The site on the putative HNH nuclease YajD poses a mixed chemical problem: leucines, a valine and a tyrosine lie among acidic and basic side chains, so an antibody must cover nonpolar surface while accommodating both kinds of charge. Every structure and binding outcome here is computed, and none is measured.

Target: MSEYKTIEQKRKFYKSTGWKKLRQLALERDNHECQWCKKDGKVTHKDAATLEIDHVKEIEDYPELAYDLENLRTLCKHHHNKRHNRFDGKATKGINWDDEKW

Starting antibody Fv: VH: QVQLQQSGAEVMKPGASVKISCKGTGYDFDDYFLEWVKQRPGHGLERIGEIFPFINKANYNEKFRGKATFTADKSSKTAYMQLSSLTSEDSAVYYCARSSITIGAMDYWGQGTSVTVSS VL: DVLMTQTPLSLPVSLGDQASISCRSSQSSLDYGYNNPLEWYLQKPGQSPKLLIYKNSNRASGVPDRFSGSGSGTDFTLKISRVEAEDLGVYYCFQRLIRQSTFGGGTKLEIK

Backbone model:
Amino acid sequence: MSEYKTIEQKRKFYKSTGWKKLRQLALERDNHECQWCKKDGKVTHKDAATLEIDHVKEIEDYPELAYDLENLRTLCKHHHNKRHNRFDGKATKGINWDDEKW
Amino acid sequence: QVQLQQSGAEVMKPGASVKISCKGTGYDFDDYFLEWVKQRPGHGLERIGEIFPFINKANYNEKFRGKATFTADKSSKTAYMQLSSLTSEDSAVYYCARSSITIGAMDYWGQGTSVTVSS
Amino acid sequence: DVLMTQTPLSLPVSLGDQASISCRSSQSSLDYGYNNPLEWYLQKPGQSPKLLIYKNSNRASGVPDRFSGSGSGTDFTLKISRVEAEDLGVYYCFQRLIRQSTFGGGTKLEIK
Repeated sequence: MSEYKTIEQKRKFYKSTGWKKLRQLALERDNHECQWCKKDGKVTHKDAATLEIDHVKEIEDYPELAYDLENLRTLCKHHHNKRHNRFDGKATKGINWDDEKW
Repeated sequence: QVQLQQSGAEVMKPGASVKISCKGTGYDFDDYFLEWVKQRPGHGLERIGEIFPFINKANYNEKFRGKATFTADKSSKTAYMQLSSLTSEDSAVYYCARSSITIGAMDYWGQGTSVTVSS
Repeated sequence: DVLMTQTPLSLPVSLGDQASISCRSSQSSLDYGYNNPLEWYLQKPGQSPKLLIYKNSNRASGVPDRFSGSGSGTDFTLKISRVEAEDLGVYYCFQRLIRQSTFGGGTKLEIK
């Protein structure tokens, strides 16, 4: 079973053709809209904001779910940062969970 | 005209393994998840898991981990499910189904493959 | 851990009646980022299942408009406004969940 604990392991995963294909499928499934905005009654489409794909269960702890489409959701950058608690004035520990920065 | 053609009925002894096939035509086989579903008489439908042929990666429902193994052969556009250590509880009709990219649901189903485990 | 409770188990109707089938999930599907990701399937006698409804309320291609899906959170309903003979069979709801995508137990729609 693959592991995704180091920066190098995650970089390899997020640059893989398999990940890029799944990212595309998740965006298409989600109609290129942020799912947390939609839950709040708002529409945030790719034309209005940068959209990112989030793993619901983190691949560090759930490597077997890395390629599971049900474990993927489309979030706008605002909600993706909120999901990873990146707005509170605390830096993350140098591990970047944002698939769009790899 | 999307079609999923499954292999024929199997009669097996307890403890054996069986491998059934699902050939997909009329669409880009590699680009769609293929799901497997079990139906025992009187027990309704159970989802076993899925395979994504593009990366040849399988995801299993927890109940079926260690029971089912999925593979796909992109060149023949055929997916396979192997069931191991067969018991009478494995006697069922097994379906493959394509998951549509845009709707995320099982929009085309194979005709089913009957597996009977008897002594 | 997810339980999909489908009611009724058997639904006898006369042709032309309205039918209503209920599906309750022990877990909200909204937690996984899909807006209303419940699906409905019909299996007619001797046939493979066929998709009727996806994402809670969208009809699949070729499905008549007498079929409608509704609901959110944990409670979902399939309605058939005027039952026809071709609608008879077993209806299943289906919820997509990480590791445990689950069918309901089924509802048999049959003639009185």

Numbering runs sequentially along each chain. Antibody residues carry VH or VL, and all others belong to the target.

At the start, VH aromatics cover the target helix bearing K21, L22 and L25, while CDR-L3 meets the loop around E64 and E70. Each variant is made from the best design so far, the current lead.

## Variant 1: VH 52

With F to E at VH position 52, predicted affinity is severely compromised. The CDR-H2 phenylalanine rests against K21 and L25, whereas the glutamate variant has no reliable docking arrangement. A carboxylate is probably a poor cover for leucine, even with a lysine nearby.

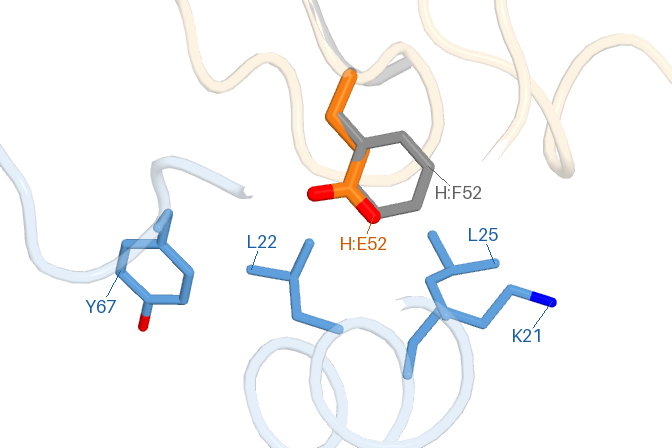
F (gray) to E (orange) at VH position 52, overlaid on the earlier pose, with target K21, L22, L25 and Y67 in blue. Here and below, any dashes link polar atoms that lie close in one sampled model; the text goes by what most predictions agree on, which may be fewer bonds.

## Variant 2: VL 32

Y to L at VL position 32 is predicted to match the current lead. Tyrosine's contact with V56 gives way to a backbone hydrogen bond with R73, which VL Y34 now also touches. The trade appears even, and tyrosine stays.

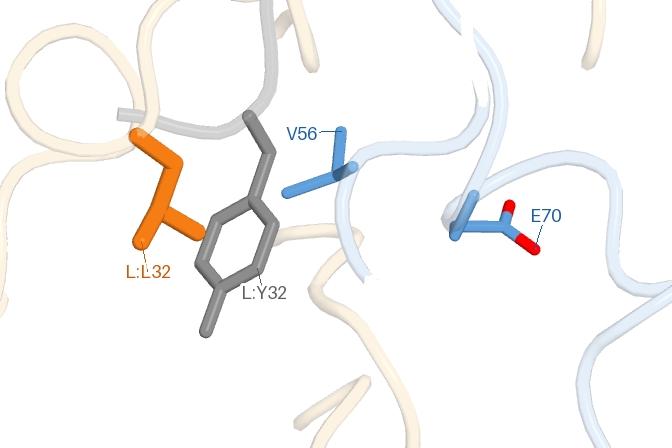
Y to L at VL position 32, with target V56 and E70.

## Variant 3: VL 96

For R to G at VL position 96, modelled binding seems far weaker than the current lead's. The arginine forms a salt bridge with E70, and with glycine no convincing complex emerges. Glycine removes both charge and bulk, and may also loosen CDR-L3.

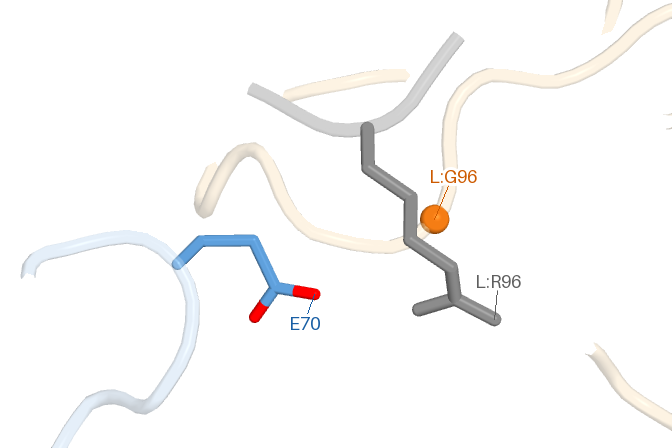
R to G at VL position 96, overlaid on the earlier pose, with target E70.

## Variant 4: VL 37

P to R at VL position 37 improves predicted affinity and is carried forward. The CDR-L1 proline has no consistent contact, but arginine bridges to E70 and lies against R29. The new ion pair apparently outweighs having two arginines close together. Elsewhere, VH F33 reaches L25 and VL Y32 gains a backbone hydrogen bond to R73.

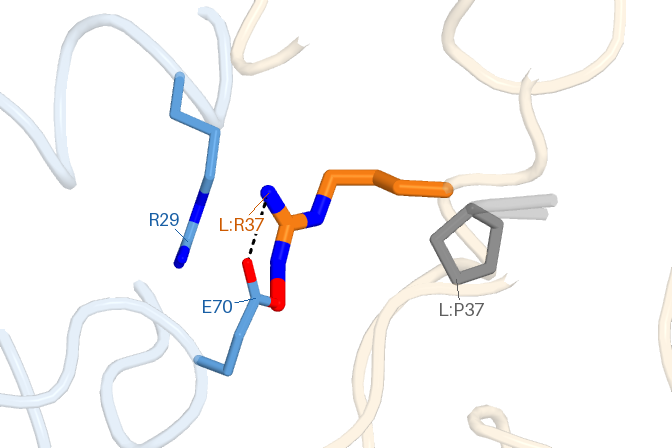
P to R at VL position 37, with target R29 and E70.

## Variant 5: VH 57, 59 and 101

Together in VH, K to R at position 57, N to Q at position 59 and I to V at position 101 are computed to match the current lead. Arginine engages Y67 more fully, and glutamine exchanges contact with D68 for a hydrogen bond to the E64 backbone. Valine keeps L25 but loses E28, while VH F33 slips off L25. Gains and losses may cancel, and none of the mutations is kept.

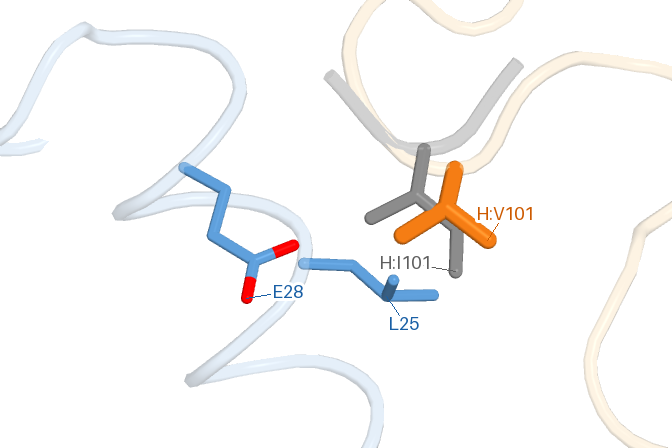
I to V at VH position 101, with target L25 and E28.

## Variant 6: VL 35

With N to H at VL position 35, predicted binding strength seems level with the current lead. Both side chains lean on K38, so the ring adds nothing evident and is not adopted.

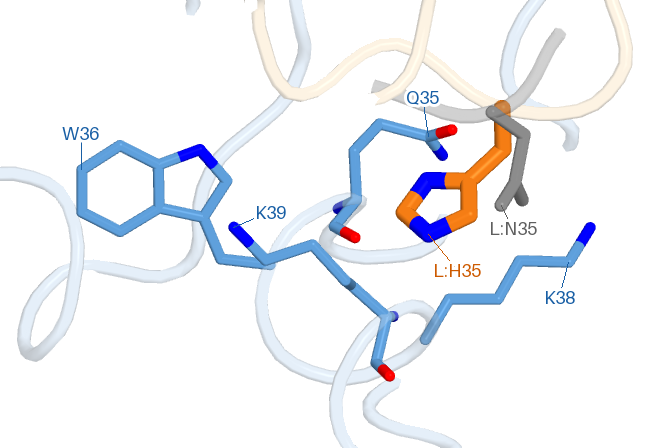
N to H at VL position 35, with target Q35, W36, K38 and K39.

## Variant 7: VL 35 again

N to E at VL position 35 improves computed affinity and joins the current lead. Glutamate only grazes K38, so direct packing does not explain the gain, though longer-range attraction to the lysine might. VL Y34 acquires a hydrogen bond to the E70 backbone, while the VL R96 bridge to E70 and the VH F54 contact with G18 drop out.

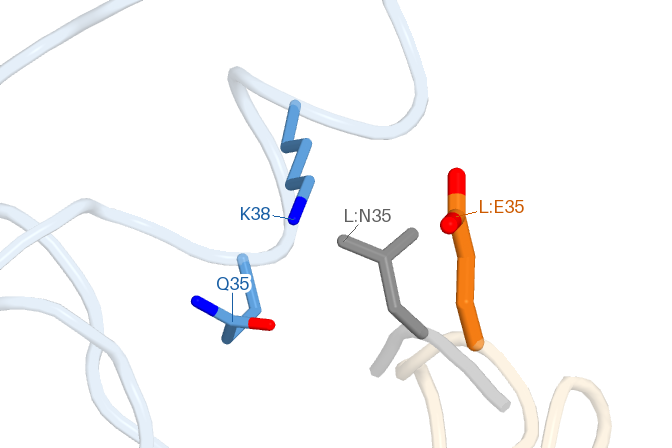
N to E at VL position 35, with target Q35 and K38.

## Variant 8: VL 98

I to S at VL position 98 is predicted to fall far below the current lead. Isoleucine nestles among V56, K57, L65, E70 and N71, and the serine variant cannot be placed with confidence. A small hydroxyl side chain probably offers too little nonpolar surface or too little support for the loop.

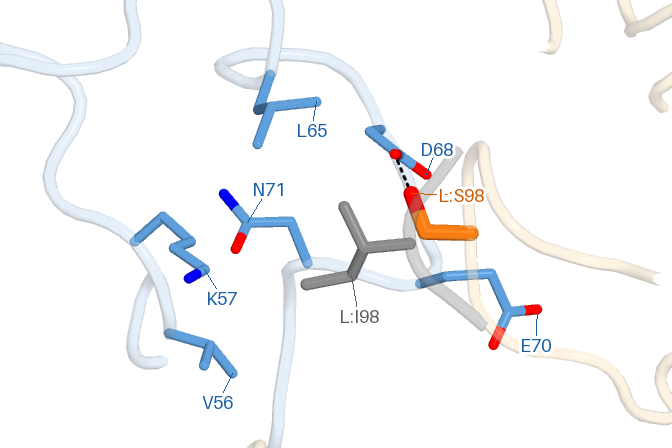
I to S at VL position 98, with target V56, K57, L65, E70 and N71.

## Variant 9: VH 101

For I to T at VH position 101, modelled binding seems stronger than the current lead's, and threonine is kept. Both residues touch L25, and VH F54 picks up T17. A partly polar side chain may suit this spot near E28, but the contacts give no clear explanation.

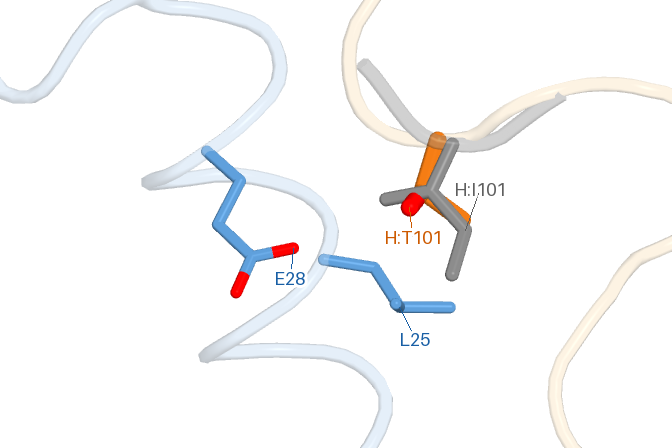
I to T at VH position 101, with target L25 and E28.

## Variant 10: VH 101 again

T to H at VH position 101 leaves predicted affinity about unaltered. Histidine retains L25, hydrogen-bonds to E28 and pairs its backbone with that of R29. The cost of desolvating those groups may offset the new bonds, and threonine remains.

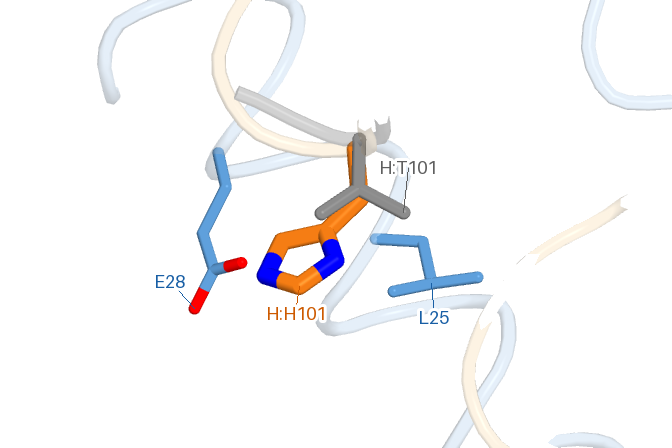
T to H at VH position 101, with target L25 and E28.

## Variant 11: VL 33

G to L at VL position 33 is expected to match the current lead, so glycine stays. Its backbone hydrogen bond to W36 is replaced by glancing contacts with Q35, V56, E70 and L72. Other contacts reshuffle without net benefit: for example, VL R96 regains its E70 bridge as VL Y34 loses its bond to the E70 backbone.

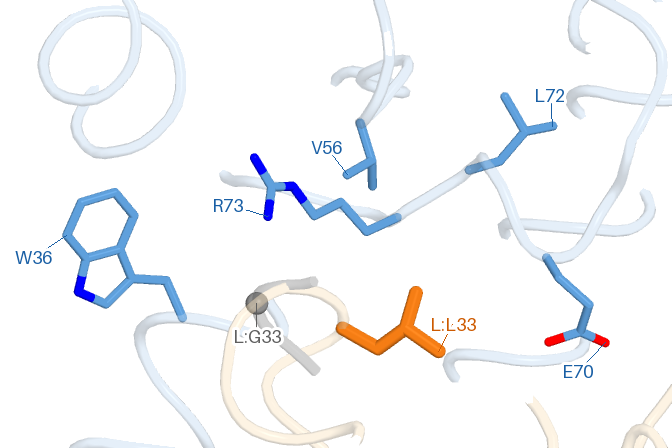
G to L at VL position 33, with target W36, V56, E70, L72 and R73.

## Variant 12: VL 33 again

With G to K at VL position 33, predicted binding seems weaker than the current lead's. Lysine also gives up the W36 hydrogen bond, merely brushing W36 and K39. Since leucine tolerates that loss, positive charge near K39 is the likelier problem.

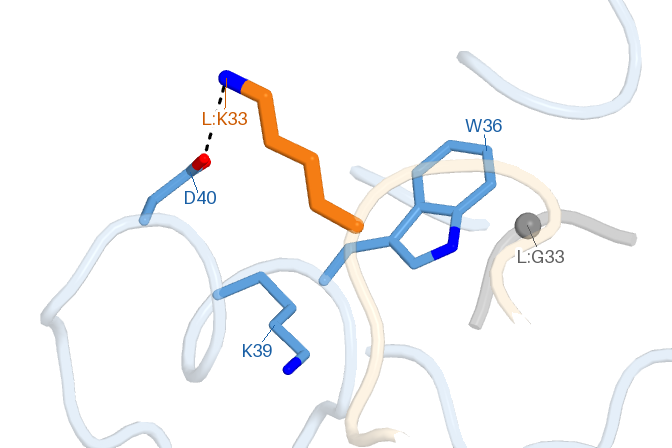
G to K at VL position 33, the earlier binder overlaid on the new pose, with target W36, K39 and D40.

## Variant 13: VH 59

N to D at VH position 59 leaves computed affinity essentially unchanged and is not retained. Asparagine rests on D68, whereas aspartate puts like charges together. A new backbone hydrogen bond from VL R99 to D68 may compensate.

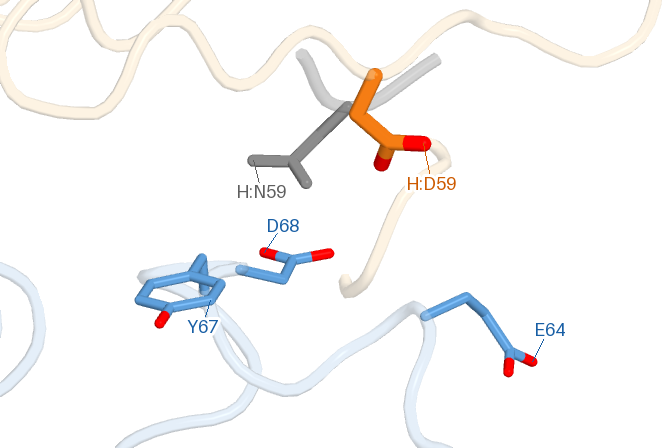
N to D at VH position 59, with target E64, Y67 and D68.

## Variant 14: VL 37 again

R to P at VL position 37 is predicted to underperform the current lead. Restoring proline removes this position's contacts with R29 and E70, and VL Y32 leaves V56. VL R96 recovers its E70 bridge, but that apparently cannot replace VL R37, which stays.

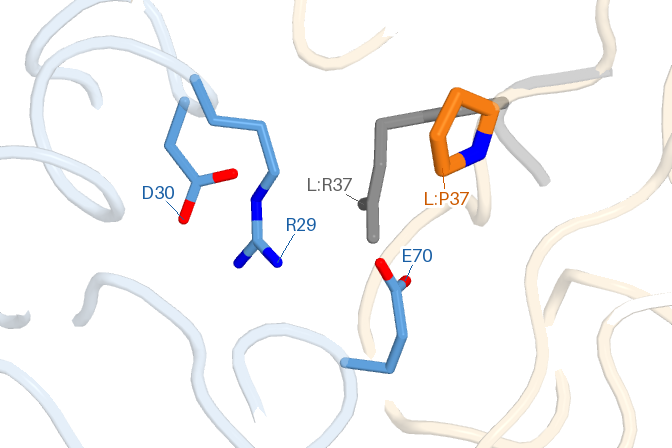
R to P at VL position 37, with target R29, D30 and E70.

## Variant 15: VH 99, VL 34 and VL 98

With S to L at VH position 99, Y to L at VL position 34 and I to P at VL position 98, modelled binding seems stronger than the current lead's, and all are kept. VH L99 just reaches L69, where serine had no stable contact. VL L34 keeps R73 and gains V56, giving up Q35 and the E70 backbone bond. VL P98 retains only N71 of isoleucine's partners. In CDR-H3, VH T101 now hydrogen-bonds to E28 and the R29 backbone, and VH T102 meets E28.

Proline may hold CDR-L3 in shape in a way serine cannot, but no single mutation can be credited.

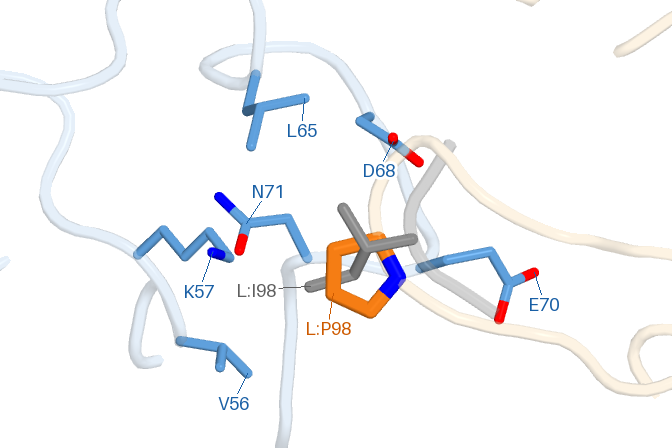
I to P at VL position 98, with target V56, K57, L65, E70 and N71.

## Variant 16: VH 31, VH 104 and VL 97

Combining D to L at VH position 31, G to I at VH position 104 and L to Y at VL position 97 compromises predicted affinity. VH L31 forfeits the salt bridge to K21, VH I104 presses more closely on R29, and VL 97 skims E70 either way. Despite added contacts from VL K55 and VH N59, VH F33 loses L69, VH F52 loses L25 and VH T101 loses its E28 bond. Lost charge pairing or crowding by isoleucine could be responsible; the effects cannot be separated.

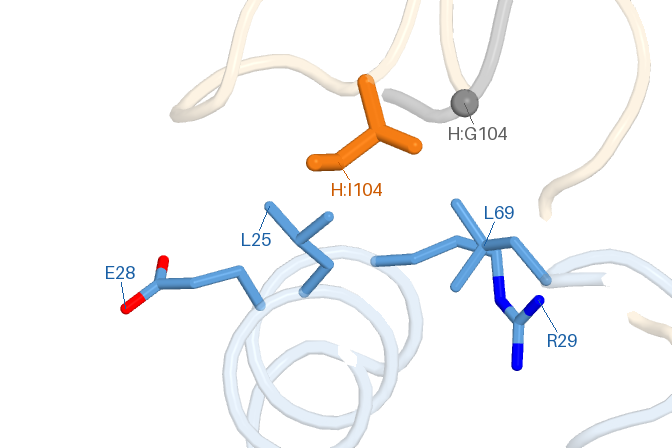
G to I at VH position 104, with target L25, E28, R29 and L69.

## What the predictions favor

Variant 15 is the best overall, predicted to bind far better than the start. It carries VH L99 and T101 with VL L34, E35, R37 and P98.

Final sequence: VH: QVQLQQSGAEVMKPGASVKISCKGTGYDFDDYFLEWVKQRPGHGLERIGEIFPFINKANYNEKFRGKATFTADKSSKTAYMQLSSLTSEDSAVYYCARLSTTIGAMDYWGQGTSVTVSS VL: DVLMTQTPLSLPVSLGDQASISCRSSQSSLDYGLENRLEWYLQKPGQSPKLLIYKNSNRASGVPDRFSGSGSGTDFTLKISRVEAEDLGVYYCFQRLPRQSTFGGGTKLEIK

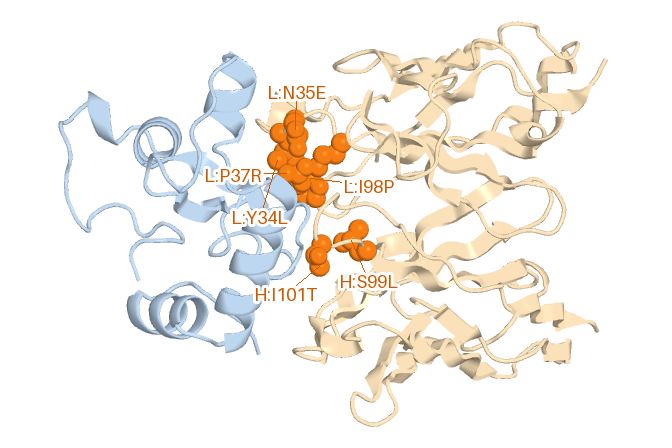
The final complex, target pale blue and antibody pale orange, with side chains that differ from the start as orange spheres.

On the target helix, the predictions favor aromatic cover from VH F52, flanked by VH F33 and F54, with VH D31 pairing with K21. Threonine or histidine suits VH 101, beside L25 and E28. Around E70 they favor arginine at both VL 37 and VL 96, and near K38 a glutamate at VL 35, which forms a salt bridge in the final model. VL 98 accommodates isoleucine or, alongside leucines at VH 99 and VL 34, proline.

They argue against glutamate at VH 52, glycine at VL 96, serine at VL 98 and lysine at VL 33. Extra contacts alone do not reliably raise predicted affinity: this target appears to reward keeping its nonpolar patches covered while matching each local charge.